Redesigning a minibinder for a DUF4265 protein

The target is a DUF4265 domain-containing protein from an unclassified Frigoribacterium: MSSGAPRGMARLWPFKRRDAKVPGVGGGTVRTEASEAVEGATHVKVRVLLDQEDGWPDTESEGLWALPLISGDYRLENTPFFAFGMSNGDEVAVSSDADGVLWVSGVVWRRGRMTVRIITSDRDDSLEGILAEFAPLGVTGEGFQQFRLLSFDLGPESDVPAAKRLLAHGAASGRWEYEEADVSDAWLAL

The starting design is a 90-residue minibinder: SRREELEARRAELQQEQYDLYKEIKELADKNPELPALPVSPADMKRIMVNVLMGLEGEGVELDPELKEALEALQAAIAEEEAVDAELAAA

The site centers on the target's strands. The binder's first helix lies against target H43, K45 and W65, while the following loop runs past target E128, E142, F81 and G63. The third helix also reaches target K45.

All structures and effects on binding here are computed, and none has been tested experimentally. Each round makes substitutions in the best design so far, called the reference.

Round 1 makes P41S in the binder's loop, where the proline rests against target K45, G63, L64 and W65. With it in place, the binder is predicted to bind better, and it becomes the reference. S41 touches target F81 instead, while binder Y21 gains contact with target W65, and binder A36 with target L127 and E128. Removing proline's backbone constraint probably lets the loop settle differently.

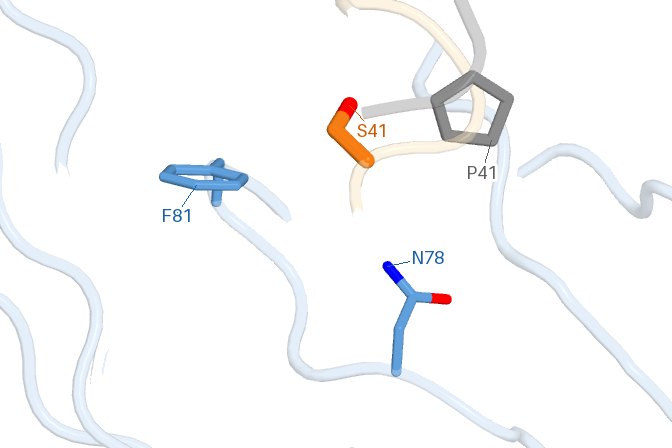
P41S near target N78 and F81, with the old binder laid onto the new pose, the old side chain gray, the new one orange and target residues blue. Each close-up shows one of several predicted models, with close polar atoms joined by dashes; only those that persist from model to model count as bonds in the text.

Round 2 makes E65K in the third helix, at a position with no steady target contact. The substitution preserves predicted binding, and the reference stays. Lysine finds no partner either, which likely explains why reversing the charge matters so little.

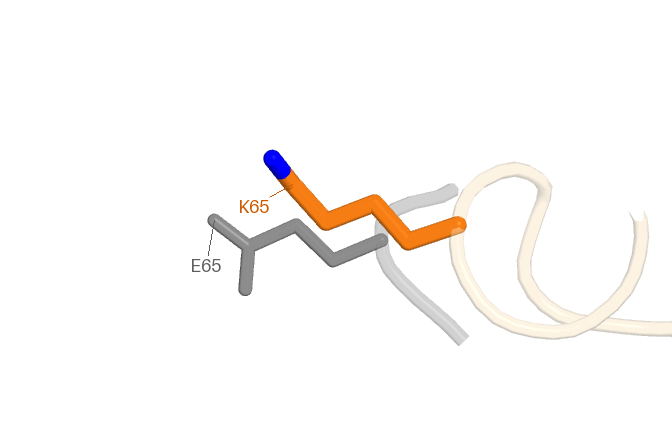
E65K, with no target residue close enough to draw.

Round 3 makes L37R, replacing a loop leucine that grazes target E142 and G143. This variant is expected to bind far less tightly than the reference. Arginine lies against target E128, but binder K25 loses its salt bridge to target E142, and binder Y18 its hydrogen bond to target H43. Accommodating the long, charged side chain may disturb the wider interface.

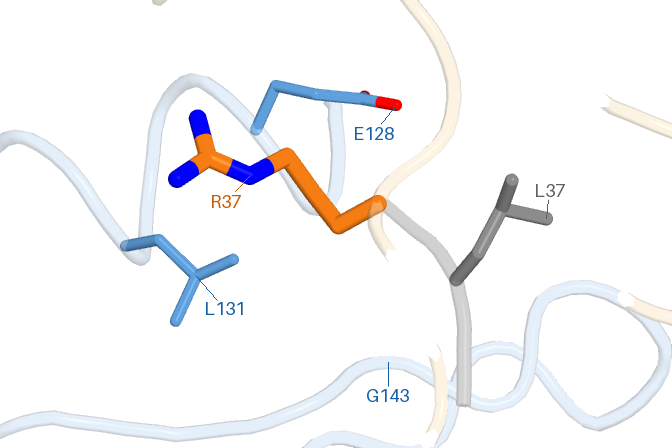
L37R beside target E128, L131 and G143.

Round 4 combines V39Y and E80A. In the loop, V39 hydrogen bonds through its backbone to target E142; in the third helix, E80 forms a salt bridge with target K45. The binder is predicted to bind far worse, with no reliable placement on the target. Alanine cannot keep the salt bridge, though this round cannot separate the two substitutions.

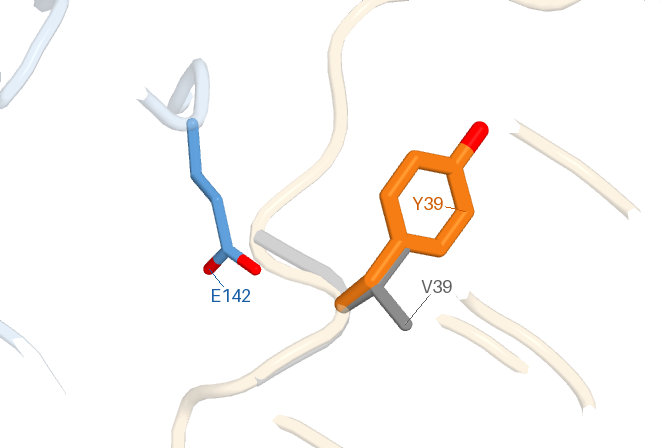
V39Y beside target E142.

Round 5 makes E80N alone, changing that same partner of target K45. The substitution greatly loosens predicted binding, again leaving the pose uncertain. Asparagine is polar but neutral and shorter, so both replacements tried here suggest that glutamate's charge and reach matter.

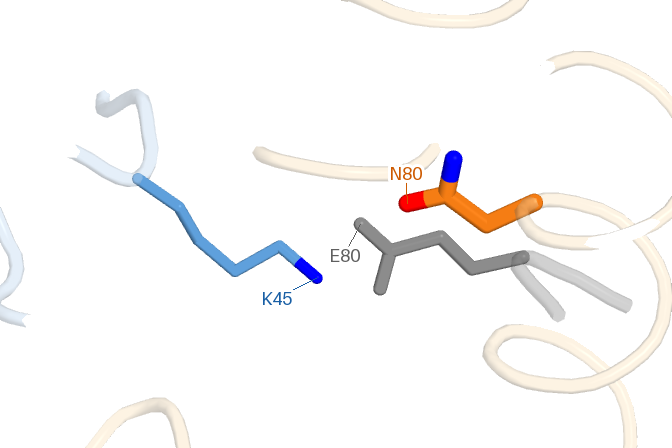
E80N beside target K45.

Round 6 pairs D43Q and M44R in the loop. D43 forms a salt bridge with target R47 and a hydrogen bond to the target's G63 backbone, while M44 touches target F144. The variant is expected to bind far less tightly, and no dependable pose emerges. Removing a negative charge and adding a positive one near target R47 could be responsible.

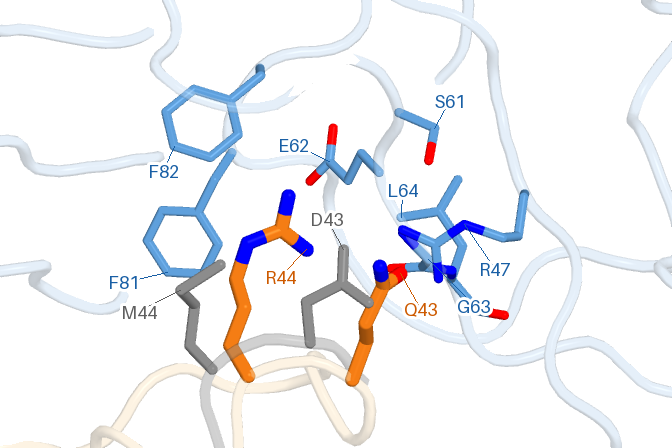
D43Q and M44R laid onto the earlier pose, near target R47, G63 and F81.

Round 7 combines L37Y and S40D. L37 only brushes target E142 and G143, whereas S40 hydrogen bonds through its backbone to target W65, N78 and E142, and through its hydroxyl to E142. With both changed, the binder is predicted to bind worse. Tyrosine packs broadly, including against target L127 and L131, and hydrogen bonds to target E128 and Q145. Aspartate, however, keeps only the N78 bond and puts a negative charge beside target E142, which may outweigh those gains.

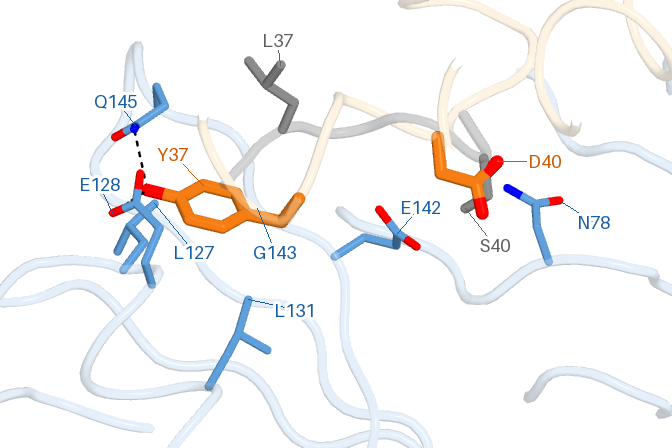
L37Y and S40D among target N78, L127, E128, L131, E142 and Q145.

Round 8 makes S40T and D43K, changing the serine bonded to target E142 and the aspartate paired with target R47. Together they sharply weaken predicted binding, leaving no trustworthy pose. Lysine may repel the arginine, and threonine's extra methyl may crowd the loop.

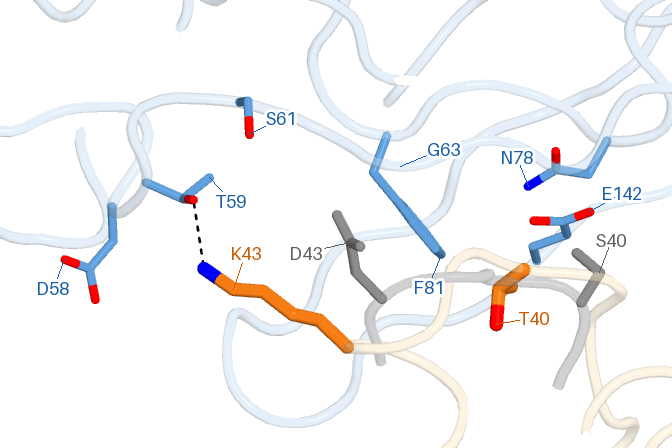
S40T and D43K near target G63, N78, F81 and E142.

Round 9 pairs D29E, at a first-helix position without steady target contact, with P38V, replacing a loop proline that rests on target F81 and F144. The variant is expected to bind less tightly. E29 finds no partner, and V38 only skims target E142 and G143. Losing proline's fit against the aromatic rings seems the likelier cause.

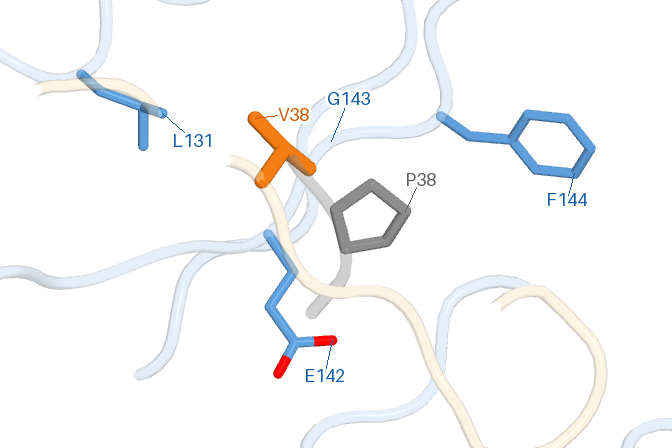
P38V near target E142, G143 and F144, with the old binder laid onto the new pose.

Round 10 makes V39I, where the loop backbone bonds to target E142. With isoleucine in place, the binder is predicted to bind better and becomes the reference. The backbone bond persists, and binder Y18 and Y21 gain contacts with target E77. Isoleucine adds no contact itself, so its benefit may be indirect.

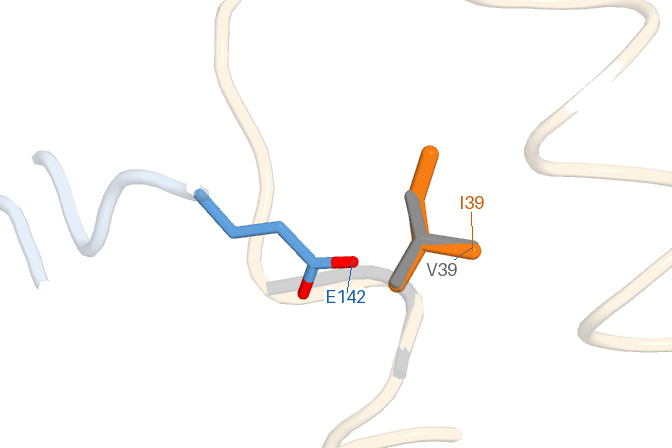
V39I beside target E142.

Round 11 combines Y18F and L87I. In the first helix, Y18 lies against target H43, W65 and E77 and hydrogen bonds to E77; in the third, L87 has no steady contact. The pair tightens predicted binding and is carried forward. F18 retains the H43 and W65 packing, I87 reaches target D99, and binder R3 and R10 bond to the backbones of target A98 and D99, respectively. The tyrosine hydroxyl appears dispensable, though either substitution could supply the gain.

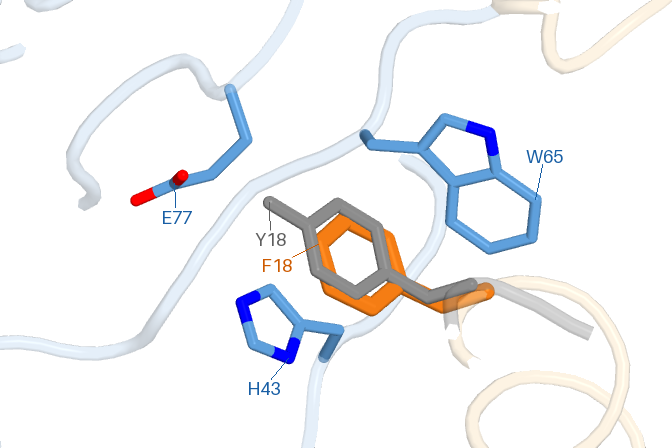
Y18F beside target H43, W65 and E77.

Round 12 makes Q14H and F18M in the first helix. Q14 touches target K45 and hydrogen bonds to its backbone, while F18 meets target H43 and W65. The variant is expected to bind far less tightly, and its placement is unresolved. Histidine may miss glutamine's bonding geometry, and methionine lacks a flat ring to set against the target's.

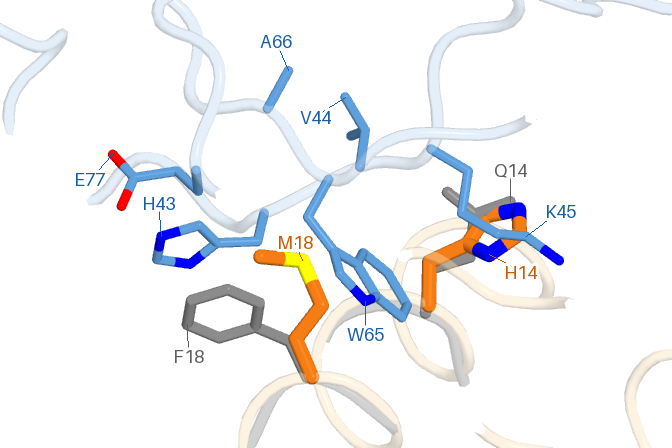
Q14H and F18M laid onto the earlier pose, near target H43, K45 and W65.

Round 13 makes F18I and Y21I, replacing first-helix rings that both touch target W65. The binder is predicted to bind far worse, without a convincing pose. Branched isoleucines probably cannot reproduce the broad aromatic packing, although neither position is tested alone.

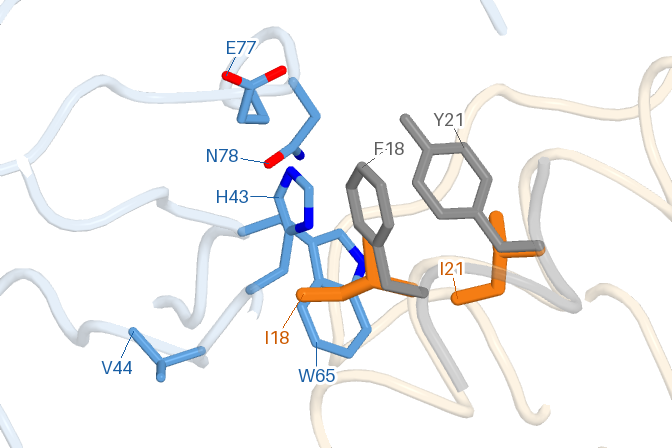
F18I and Y21I laid onto the earlier pose, near target H43, W65 and E77.

Round 14 combines I39Y and M44D in the loop. I39 bonds through its backbone to target E142, and M44 touches target F82 and F144. The substitutions tighten predicted binding, giving a new reference. Y39 keeps the backbone bond, while D44 has no steady contact. Binder Q17 gains a hydrogen bond to target K45, and the binder's own K45 no longer sits near that like charge, so the benefit may be indirect. Tyrosine's acceptance here also points toward E80A as the problem in round 4.

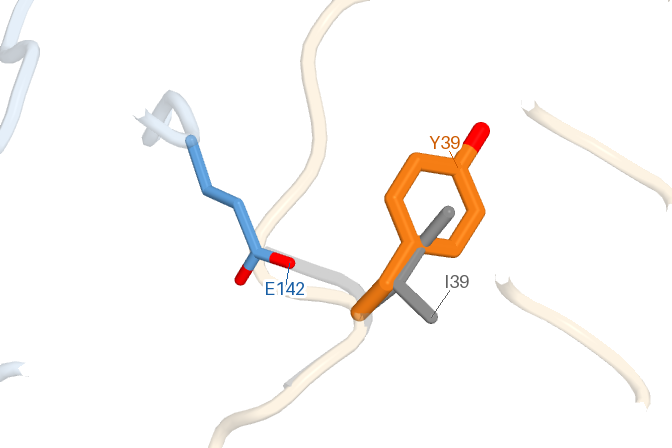
I39Y beside target E142.

Round 15 pairs L37S and S40N, changing the leucine that grazes target E142 and G143 and the serine bonded to target W65, N78 and E142. The variant is expected to bind far less tightly. S37 makes little contact, N40 loses the backbone bond to W65 and the side-chain bond to E142, and binder P38 leaves target F81 and F144. As in rounds 7 and 8, a larger residue at position 40 may distort the loop.

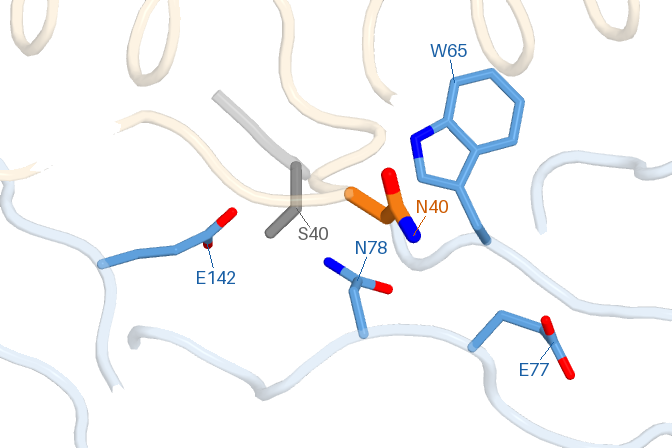
S40N among target W65, E77, N78 and E142.

Round 16 makes R10K in the first helix, where arginine bonds to the target's D99 backbone and touches target G100. With lysine there, the binder is predicted to bind worse. K10 holds no steady contact, and binder R3 and I87 lose theirs too. Charge alone seems insufficient without arginine's reach and hydrogen-bonding head.

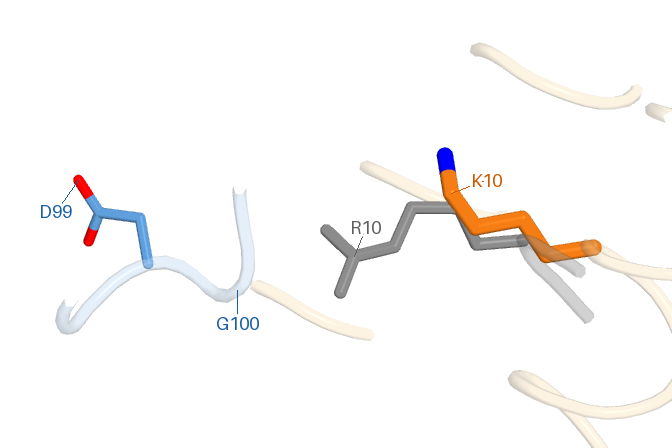
R10K near target D99 and G100.

Round 17 makes L37Q at the loop's light contact with target E142 and G143. The substitution leaves predicted binding about the same, so the reference keeps leucine. Glutamine brushes the same residues, suggesting that this position need not be hydrophobic.

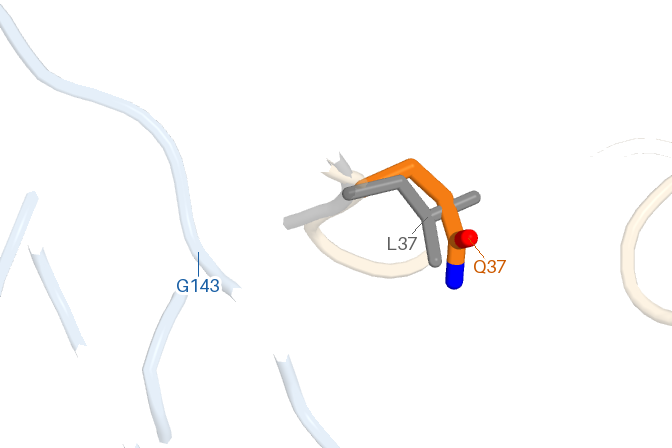
L37Q beside target G143.

Round 18 combines P35N and A42Y in the loop. P35 skims target E128 and Q145, while A42 nestles against target G63, L64 and W65. The variant is expected to bind far less tightly. N35 makes little contact, Y42 meets target F144 instead, and the links from binder K25 to target E142 and from binder A36's backbone to target E128 break. Tyrosine may be too bulky for alanine's niche, though losing proline could also unsettle the loop.

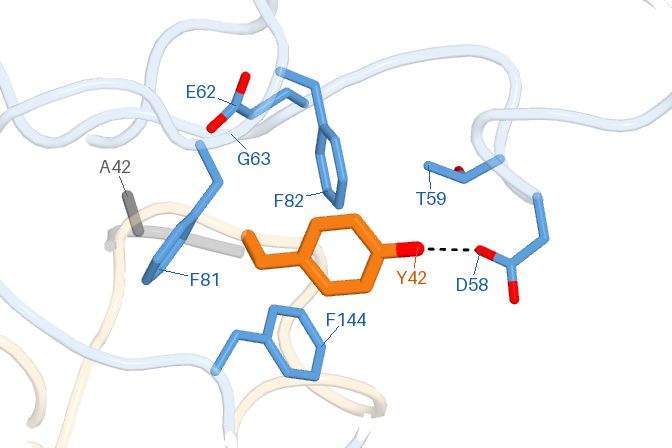
A42Y near target G63, F81 and F144, with the old binder laid onto the new pose.

The best design comes from round 14, carries Y18F, V39Y, P41S, M44D and L87I, and is predicted to bind far better than the start: SRREELEARRAELQQEQFDLYKEIKELADKNPELPALPYSSADDKRIMVNVLMGLEGEGVELDPELKEALEALQAAIAEEEAVDAEIAAA

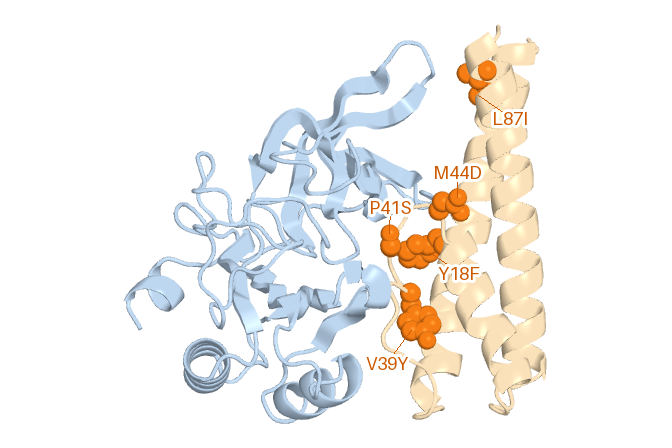
The final complex, with the target pale blue, the binder pale orange and side chains that differ from the start as orange spheres.

For this target, the predictions favor aromatic rings at binder positions 18 and 21 against target W65, with glutamines at 14, 15 and 17 bonding to target H43 and K45. They favor matched charges: binder E80 with target K45, D43 with target R47, and K25 with target E142. Arginine at binder position 10 reaches the target's D99 backbone. Of these preferences, only E80 and R10 are supported by single substitutions.

In the binder's loop, the predictions favor proline at 38 against target F81 and F144, serine over proline at 41, and small residues at 40 and 42, namely serine and alanine. Position 39 bonds through its backbone and accepts larger side chains. The changes to avoid are neutralizing E80, swapping R10 for lysine and putting arginine at 37, and, on the weaker evidence of paired substitutions, removing the rings, losing the acid at 43, or enlarging positions 40 and 42.